# Putative acetyltransferase (Pseudomonadota): a helical minibinder at the N-terminal strand and helix

The most distinctive residue of this site is an aspartate in a helix near the start of the target chain. In the starting design, three arginines from one binder helix converge on it. Around it lie a nonpolar strand, a second strand carrying a glutamate, and two more glutamates on a distant helix. The target is a putative acetyltransferase from Pseudomonadota, and the binder is an 87-residue minibinder. Structures and outcomes alike are computed, not measured, and real binding may differ.

Target sequence: MDFILAPASANDAETVAELTKELLEEIMAMTGARHFSADTSALATLCREFLAGEDYAAYLACHAGKEVGFITLSETRALYAGGRFGIIPECYVHPAFRGNGLGAKLLAEAREHARSRGWKRLEVTTPPLPVFDRTLQFYQANGFEVAGGRKLKSAIE

Starting design: SESLLARLQRRMSKVSPTPEATKSSRRLRRLLYALGKAASAAKSKAEADRALDEFLKYVDEMGEPTADPEAQEQYAKVLEELAKFDQ

Structure prediction before any mutation:
């Protein structure tokens, strides 16, 4: 199956927002929780702002002219990581296109992007387990390993 | 026979510029990006030729696409990559 992968520009912000909404809705449906607000207009505004910076990138995957997947990359830095590195906040393939190797192609774009930025590693956090064990298995099959620890959050009012 | 550059330039000469992105101009930019990447990675003129064939097929299927400034910029990069094979 033929896929075209390319970086998103500001002109793609609405498309990236729509795909992000699909991802968030899938996570909420599978976990039974409503952790996310998925207003497409607000997401598109954020996406434009993020794409204007040099520390954020998105790649779109297209099939027959239709956007069917995406990956986002955010640069950060940490002493434990020895410098700058990347995290993957979102990686999504539309269900109808799963099982065709597109997820691996998106990770290949992410690795190429990481090389161009001089990042030493990529990190990703899965949605809740065990519900998303398939997502964990996907990353492990593509060269990621469990780093340990648990992600915690605290709202700042 | 006709060079890779000449083939690309002939097809692109039929593409109208546009000041703002459209659905067709975004798709054209993505196709040009993919062609440029394949040309950069190509180990032979034959590999670049196959990538150009695929690009031309997809652009013909679009009908009458337009090129916004980002697509025009990507086009210029592709010309540079293909020039390596016209020696």
């Amino acid at each position: 199956m033929d896929f075209i992968l390319a970086p998103a520009s500001a002109n793609d912000a609405e498309t990236v927002a729509e795909l992000t909404k699909e991802l968030l809705e899938e996570i909420m449906a599978m976990t039974g929780a409503r952790h996310f607000s998925a207003d497409t207009s607000a997401l598109a505004t954020l996406c434009r702002e993020f794409l204007a910076g040099e520390d954020y990138a998105a790649y779109l995957a297209c099939h027959a002219g239709k956007e069917v997947g995406f990956i986002t990359l955010s640069e950060t830095r940490a002493l434990y990581a020895g410098g700058r590195f990347g995290i993957i906040p979102e990686c999504y393939v539309h269900p109808a296109f799963r099982g065709n190797g597109l997820g691996a192609k998106l990770l290949a774009e992410a690795r190429e992007h990481a090389r161009s930025r001089g990042w030493k590693r990529l990190e990703v956090t899965t949605p809740p387990l065990p519900v998303f064990d398939r997502t964990l298995q996907f990353y492990q099959a593509n060269g990621f390993e469990v780093a340990g620890g648990r992600k915690l959050k605290s709202a700042i009012e | 026979s006709e060079s890779l550059l000449a083939r690309l330039q002939r097809r692109m000469s039929k593409v109208s510029p546009t000041p703002e992105a459209t659905k067709s101009s975004r798709r054209l930019r993505r196709l040009l990006y993919a062609l440029g990447k394949a040309a950069s990675a190509a180990k032979s003129k034959a590999e670049a030729d196959r990538a150009l064939d695929e690009f031309l097929k997809y652009v013909d299927e679009m009908g009458e696409p337009t090129a916004d400034p980002e697509a025009q910029e990507q086009y210029a990069k592709v010309l540079e990559e293909l020039a390596k094979f016209d020696q």

The aspartate is Asp12 of the target. Binder helix 2 supplies most of the interface: Arg26, Arg29 and Arg30 all form salt bridges with Asp12, and Arg30 also pairs with target Glu67. Tyr33 packs against target Ala6 and Pro7, Leu31 and Ala34 cover Ile4, and Lys37 pairs with Glu109 and Glu112. Elsewhere on the binder, Tyr58 hydrogen-bonds to Asp2 and Glu70 to Ser9. The starting design is the first working design, and each variant below is compared with the working design of its moment.

## R29I and K37R

Put simply, R29I together with K37R is predicted to make this binder stick to the target far less tightly. In the working design, the Arg29 side chain hydrogen-bonds to the backbone of target Pro7 and pairs with Asp12, while Lys37 pairs with Glu109 and Glu112. The model finds no reliable placement for the variant, so its new contacts can't be read. Isoleucine has no charge to offer Asp12, which probably hurts; K37R keeps its positive charge, but its share is unresolved. The working design stays as it is.

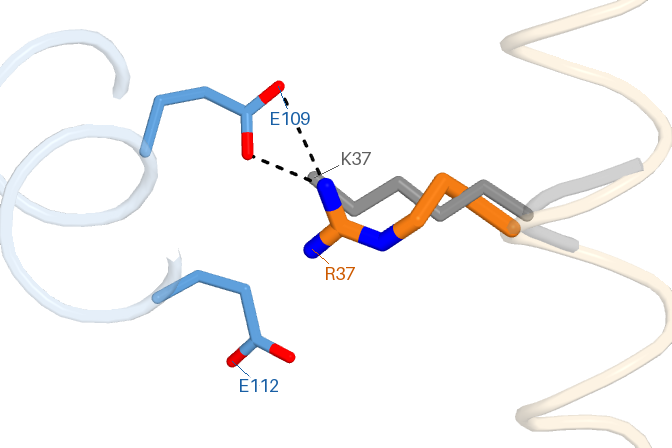
Close-up of K37R, with the old side chain in gray, the new one in orange, and target residues Glu109 and Glu112 in blue. Only one of the repeated predictions is pictured each time, with dashes for its possible hydrogen bonds; the description keeps to bonds found in a majority of the models.

## E70Q

Against the target, the E70Q variant is predicted to perform worse than the working design. Glu70, on binder helix 4, hydrogen-bonds to target Ser9, and Gln70 keeps that bond. The listed contacts therefore don't explain the loss. The substitution removes a negative charge at nearly constant size, so the charge itself may matter here. The working design is kept.

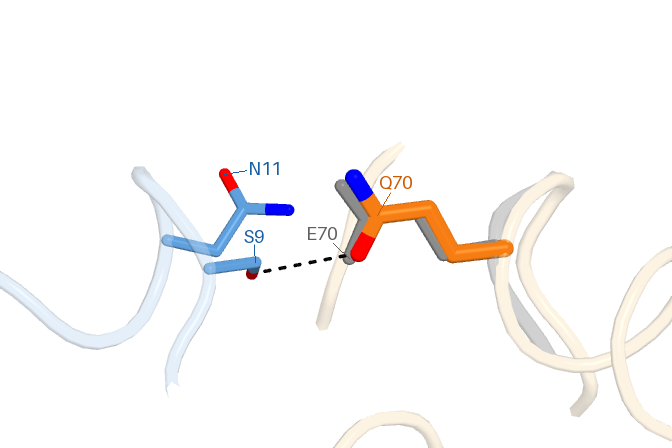
Close-up of E70Q beside target residues Ser9 and Asn11.

## R26Q and Y58F

The model suggests that R26Q combined with Y58F leaves affinity for the target lower than before. Arg26 packs against target Asn11 and pairs with Asp12; Gln26 only grazes both. On helix 3, Tyr58 gives up its hydrogen bond to Asp2, and Phe58 packs against Asp2 and Ile4 instead. Both substitutions remove a polar or charged interaction with an aspartate, a plausible cause, but the pair can't be separated. Neither is carried forward.

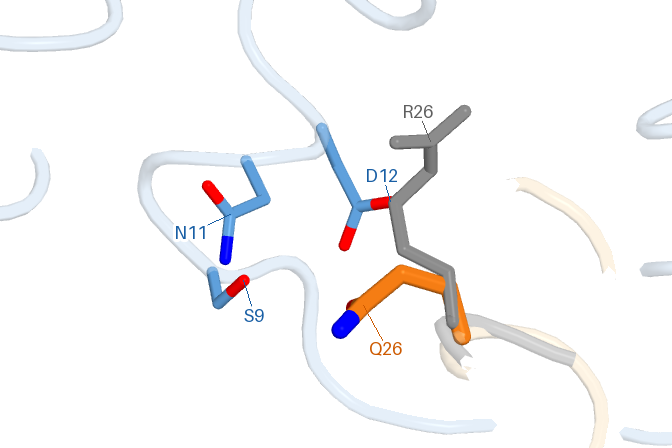
Close-up of R26Q beside target residues Ser9, Asn11 and Asp12.

## R30E and Y33S

Introducing R30E and Y33S into the binder is predicted to decrease its affinity for the target by a large margin. Arg30 sits mid-helix, packing on target Ala6, Cys62 and Glu67 and pairing with Asp12 and Glu67. Tyr33 lies against Ala6 and Pro7. With both replaced, the predicted position of the binder is too uncertain to interpret. Glu30 would bring a negative charge towards two acidic residues, so repulsion is a likely contributor, while Ser33 offers far less surface than tyrosine. The working design remains unchanged.

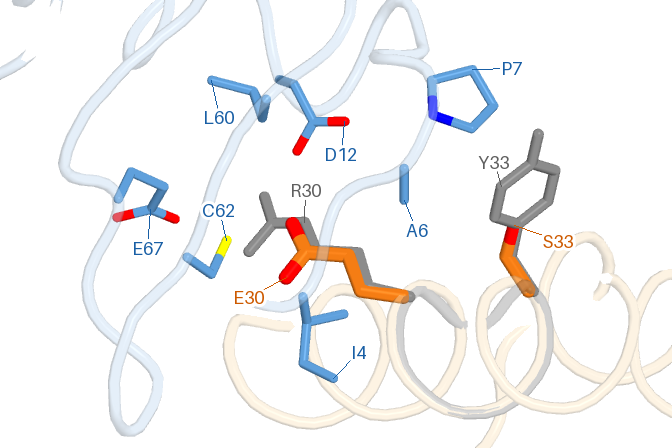
Close-up of R30E and Y33S, the variant laid onto the earlier design's pose, with target residues including Ala6, Asp12, Cys62 and Glu67.

## Y33K and E70G

The likely effect of Y33K with E70G is that binding gets much weaker, according to the prediction. Tyr33 packs on target Ala6 and Pro7, and Glu70 holds Ser9 through a hydrogen bond. The model can't place this variant with confidence either. Lysine swaps an aromatic ring for a charged chain beside nonpolar residues, and glycine has no side chain to reach Ser9. Both changes look unfavorable, though their shares are unknown. The working design carries on without them.

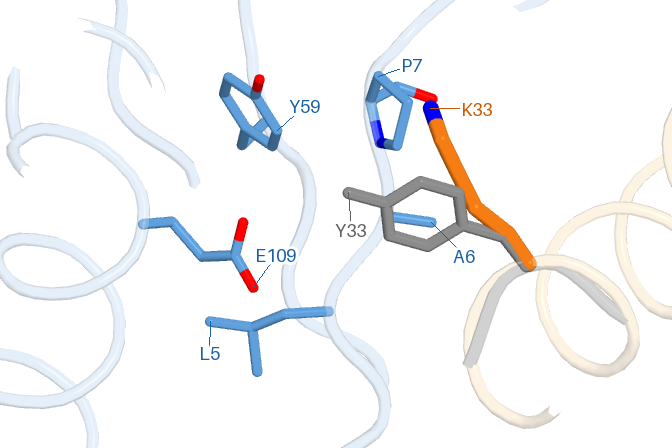
Close-up of Y33K, the variant laid onto the earlier design's pose, with target residues including Leu5, Ala6, Pro7 and Tyr59.

## R26L

With R26L, this binder is predicted to grip the target worse. Arg26 packs on target Asn11 and forms a salt bridge with Asp12. Leu26 stays near both residues but makes only marginal contact. The simplest inference is that a nonpolar side chain can't replace a positive charge facing an aspartate. Arg26 stays in the working design.

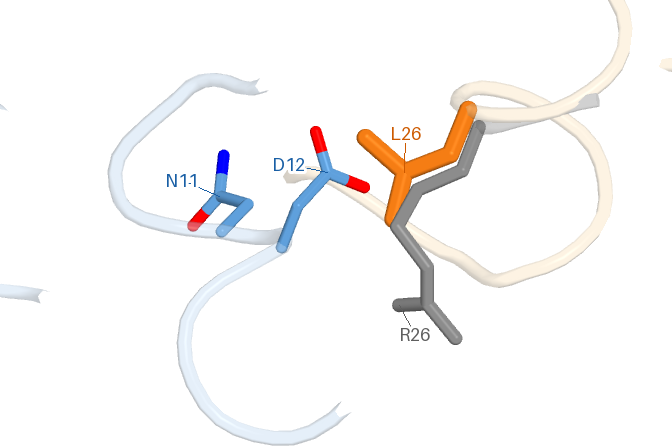
Close-up of R26L beside target residues Asn11 and Asp12.

## R27K and R29Y

Put simply, R27K together with R29Y is predicted to make this binder stick to the target less tightly. Arg27 packs on target Gly65, whereas Lys27 hardly meets it. Tyr29 packs on Pro7 but loses both the hydrogen bond to that residue's backbone and the salt bridge with Asp12. Nearby, Arg26 gains a hydrogen bond to Ser9 and packs on Asp12, while Ala21 leaves Asn11 and Leu31 leaves Ile4. The missing charge at position 29 probably contributes, but R27K comes with it, so the cause stays open. The working design is unchanged.

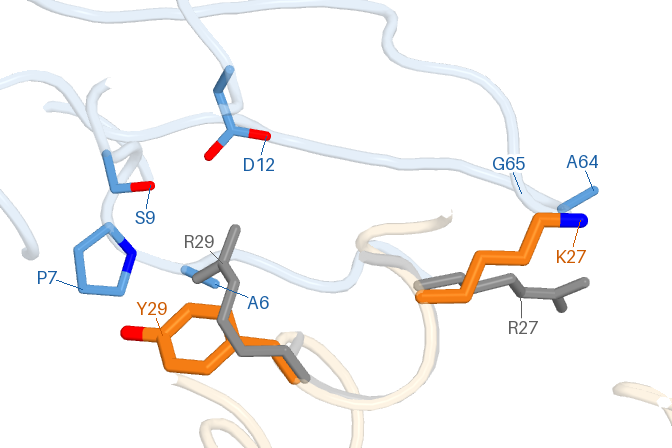
Close-up of R29Y and R27K beside target residues including Pro7, Ser9, Asp12 and Gly65.

## R26H

Against the target, the R26H variant is predicted to perform much worse than the working design. The starting point is again Arg26, with its packing on target Asn11 and its salt bridge to Asp12. The model leaves the variant's binding position unsettled, so no replacement contacts can be described. Histidine is shorter than arginine and mostly uncharged at neutral pH, which makes it a weaker partner for Asp12. That fits the loss without proving its cause. Arg26 is retained.

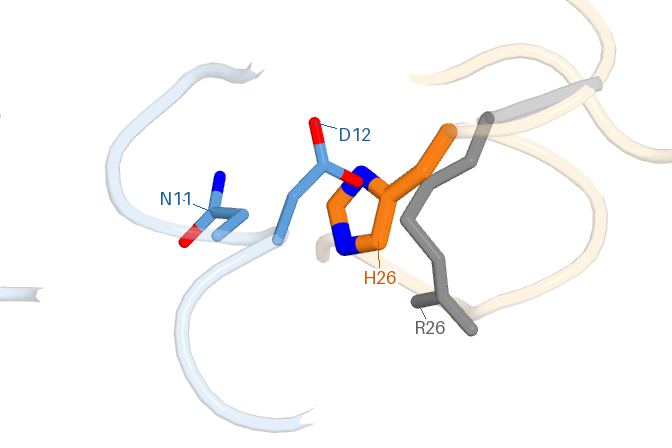
Close-up of R26H beside target residues Asn11 and Asp12.

## A34I

The model suggests that A34I leaves affinity for the target lower than before. Ala34 packs on target Ile4, and Ile34 does the same. Meanwhile Leu31, one helical turn earlier, loses its packing on Ile4, and Glu70 gains a hydrogen bond to Asn11. The larger side chain may compete with Leu31 for the same small nonpolar patch. The working design keeps alanine.

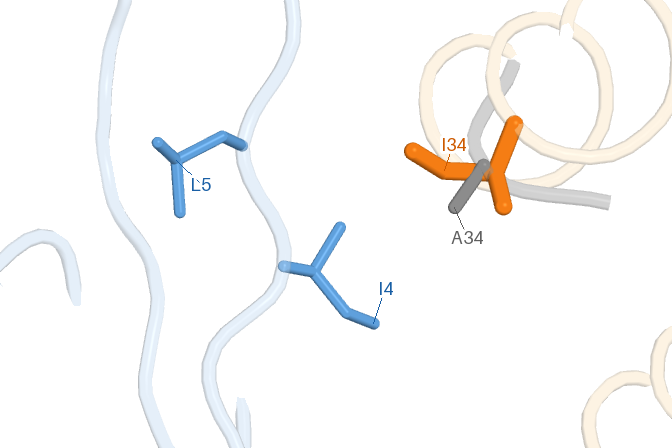
Close-up of A34I beside target residues Ile4 and Leu5.

## P65V

Introducing P65V into the binder is predicted to increase its affinity for the target. Position 65 lies in a loop, and neither proline nor valine makes a steady contact with the target. The one reported change is a loss: Arg26 no longer forms its salt bridge with Asp12. The contacts therefore don't explain the gain, and if anything point the other way. P65V is carried forward into the working design.

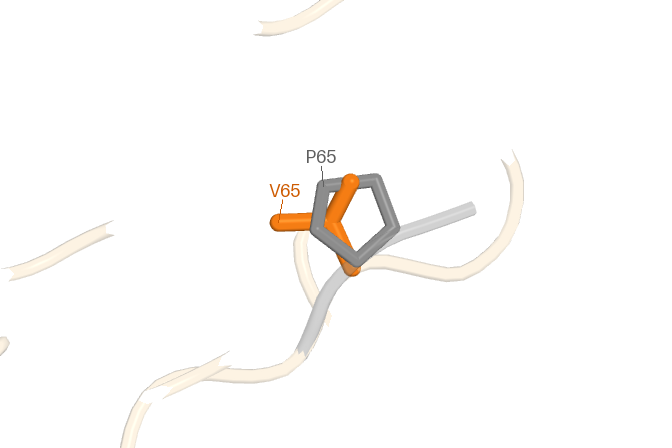
Close-up of P65V, with no target residue close enough to be drawn.

## E70D

The likely effect of E70D is that binding gets weaker, again as a prediction. In the current working design, Glu70 hydrogen-bonds to both Ser9 and Asn11 of the target. Asp70 keeps the bond to Asn11 but loses the one to Ser9. Aspartate has the same charge on a shorter side chain, so reach is the probable problem. Glu70 stays, and the working design still differs from the start only by P65V.

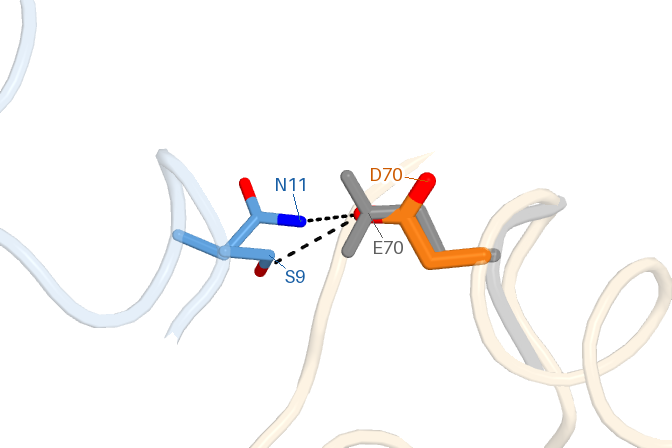
Close-up of E70D beside target residues Ser9 and Asn11.

## K57R and Q74E

With K57R and Q74E, this binder is predicted to grip the target better. Lys57, on helix 3, has no steady target contact, and Arg57 comes only loosely near Asp2. On helix 4, position 74 touches nothing on the target before or after. A positive charge near Asp2 is reasonable, but lysine already carries one, so the contacts account for little of the gain. Which substitution matters is unknown. Both join P65V in the working design.

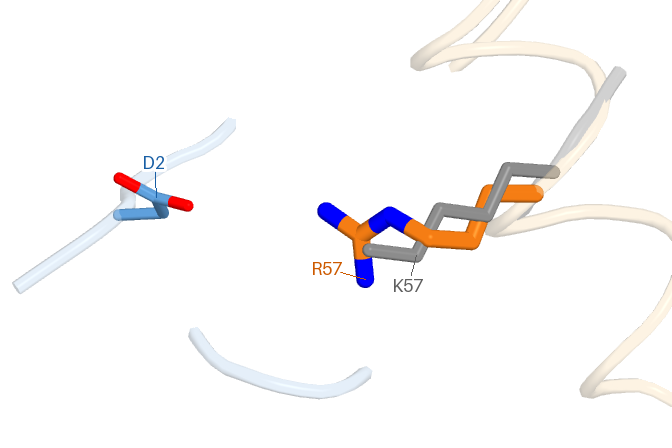
Close-up of K57R beside target residue Asp2.

## R29I and Y33M

Put simply, R29I together with Y33M is predicted to make this binder stick to the target far less tightly. Ile29 makes no steady target contact, so the links to Pro7 and Asp12 disappear. Met33 packs on Ile4 and Ala6, where Tyr33 covers Leu5, Ala6 and Pro7. The whole binder shifts: Leu31 moves from Ile4 to Ala64 and Gly65, Arg30 loses its packing on Ala6 and Glu67, and Arg26 regains its salt bridge with Asp12. That regained bridge evidently doesn't compensate. Losing the charge at 29 and the aromatic ring at 33 may both contribute. The working design stands.

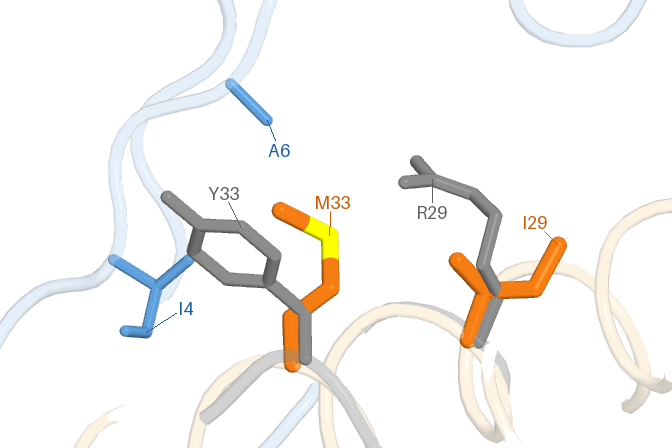
Close-up of Y33M and R29I, the old binder laid onto the new pose, with target residues Ile4 and Ala6.

## R30Y

Against the target, the R30Y variant is predicted to perform on par with the working design. Arg30 gives up its salt bridges with Asp12 and Glu67. Tyr30 packs on Ala6, Asp12, Leu60 and Cys62 and hydrogen-bonds to Asp12. Arg26 now pairs with Asp12 and hydrogen-bonds to Thr15. The aromatic packing and Arg26's new contacts may offset the charge lost at position 30. With no net gain, R30Y is not carried forward.

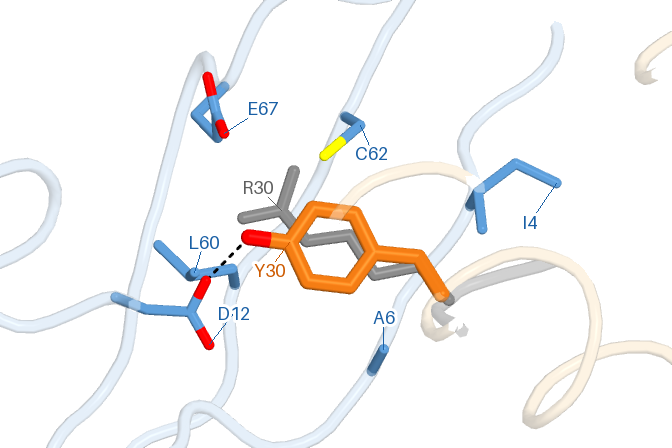
Close-up of R30Y beside target residues including Ala6, Asp12, Leu60 and Cys62.

## A21H and Y33A

The model suggests that A21H combined with Y33A leaves affinity for the target much lower than before. Ala21, in a loop, packs on target Asn11, and Tyr33 covers Leu5, Ala6 and Pro7. No dependable position emerges for the variant. Ala33 removes the aromatic ring from a nonpolar patch, a likely source of loss, while the effect of the bulkier His21 can't be judged separately. Both original residues remain.

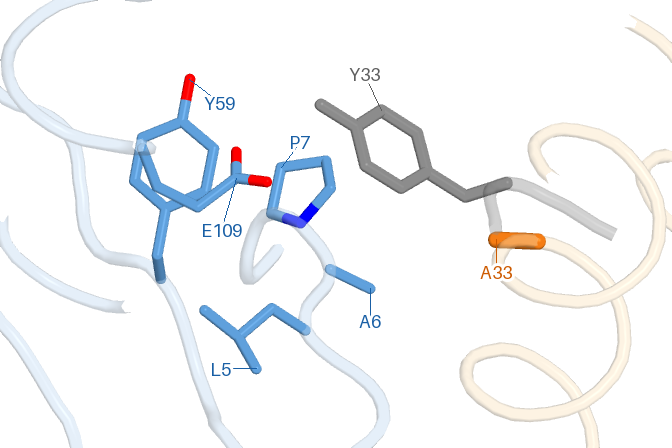
Close-up of Y33A beside target residues including Leu5, Ala6, Pro7 and Tyr59.

## R29E and L31M

Introducing R29E and L31M into the binder is predicted to decrease its affinity for the target strongly. Glu29 has no steady target contact, losing both the Pro7 backbone bond and the Asp12 salt bridge. Met31 makes only light contact with Ile4 and Gly65. Arg26 gains a salt bridge with Asp12 and Arg27 a hydrogen bond to the backbone of Gly65, but Tyr58 lets go of Asp2. Reversing the charge near Asp12 is the likelier harm, though L31M isn't tested apart from it. The working design is kept.

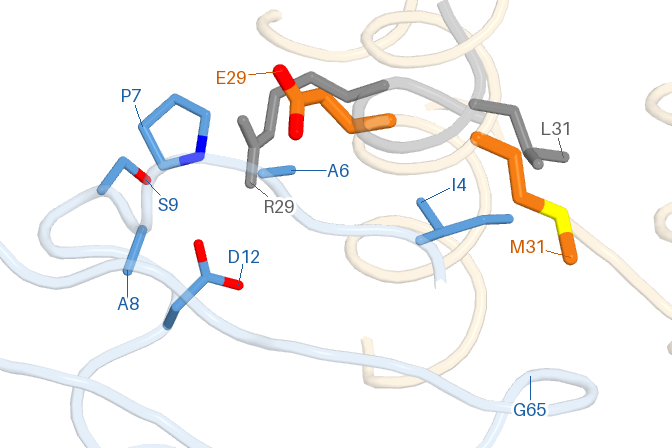
Close-up of R29E and L31M beside target residues including Ile4, Pro7, Asp12 and Gly65.

## R27L and R30Y

The likely effect of R27L with R30Y is that binding gets stronger, as far as the model can tell. Leu27 packs on target Gly65, as Arg27 does. Tyr30 packs on Ala6, Asp12, Leu60, Cys62 and Glu67 and hydrogen-bonds to Asp12 and Glu67. Arg26 gains salt bridges with both acids and a hydrogen bond to Thr15, while Ala34 loses its packing on Ile4. R30Y alone brings no gain, so the improvement depends on R27L, either by itself or in combination. One possible reason is that removing a positive charge leaves Arg26 freer to pair with the acids. Both substitutions enter the working design.

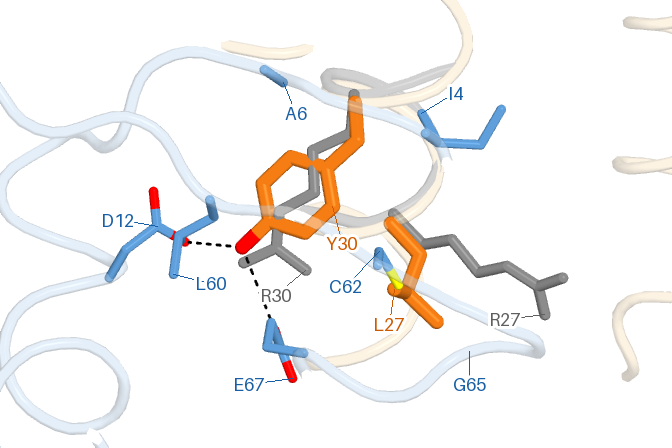
Close-up of R30Y and R27L beside target residues including Asp12, Leu60, Gly65 and Glu67.

## S16K

With S16K, this binder is predicted to grip the target about the same. Position 16 lies in a loop, and neither serine nor lysine has a steady contact with the target. An added positive charge away from the interface appears to make little difference. The substitution is not carried forward.

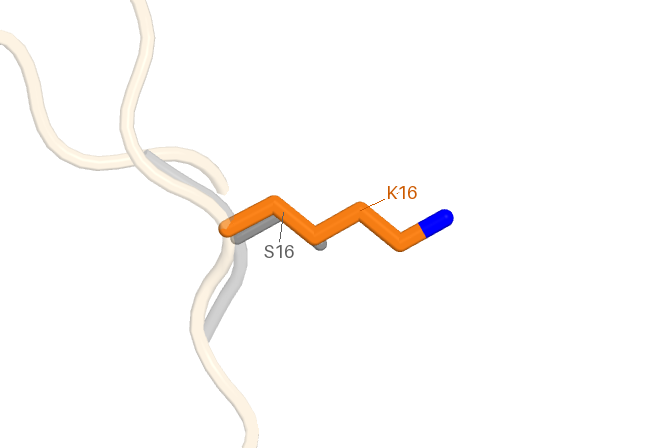
Close-up of S16K, with no target residue close enough to be drawn.

## Final design

The overall best is the working design carrying R27L, K57R, P65V, Q74E and R30Y. It is predicted to bind far better than the start, with a confidently modelled interface.

Final sequence: SESLLARLQRRMSKVSPTPEATKSSRLLRYLLYALGKAASAAKSKAEADRALDEFLRYVDEMGEVTADPEAQEEYAKVLEELAKFDQ

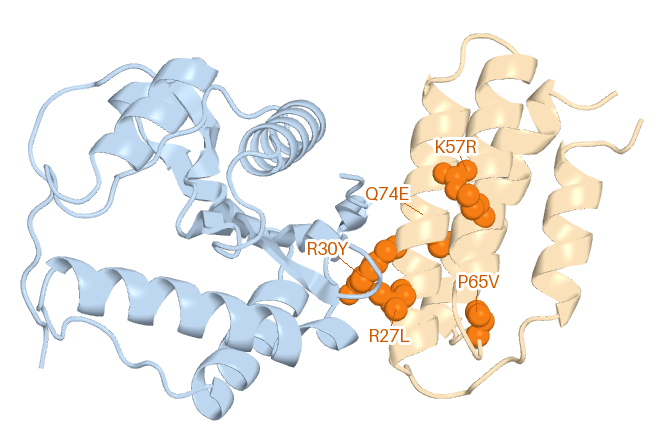
The whole final complex, with the target in pale blue, the binder in pale orange, and the side chains that differ from the start as orange spheres.

## What this target wants from a binder

The predictions favor a helix that combines positive charge with an aromatic, nonpolar face. Arginine at position 26 suits Asp12, and in the final design it also reaches Glu67 and Thr15. Leucine and histidine each do worse there alone, and glutamine does worse alongside Y58F. Arginine at 29 also looks important, since isoleucine, tyrosine and glutamate all accompany losses, but always with a second substitution.

Position 30 accepts tyrosine in place of arginine, and the gain appears only with leucine at 27. Glutamate at 30 is best avoided near Asp12 and Glu67, although its only test includes Y33S. Tyrosine at 33 fits the Leu5, Ala6 and Pro7 patch; serine, lysine, methionine and alanine all come with large predicted losses, each in a pair. A small residue at 34 seems to leave room for Leu31 over Ile4.

Glutamate at 70 is favored for both its charge and its length. Lys37 faces Glu109 and Glu112, so a positive charge makes sense there, but K37R is never isolated. Tyr58 bonds to Asp2, while nearby Glu54 places a like charge close to that aspartate, an untested weak spot. Finally, P65V shows that a position without target contact can still matter in the predictions, for reasons the contacts don't reveal.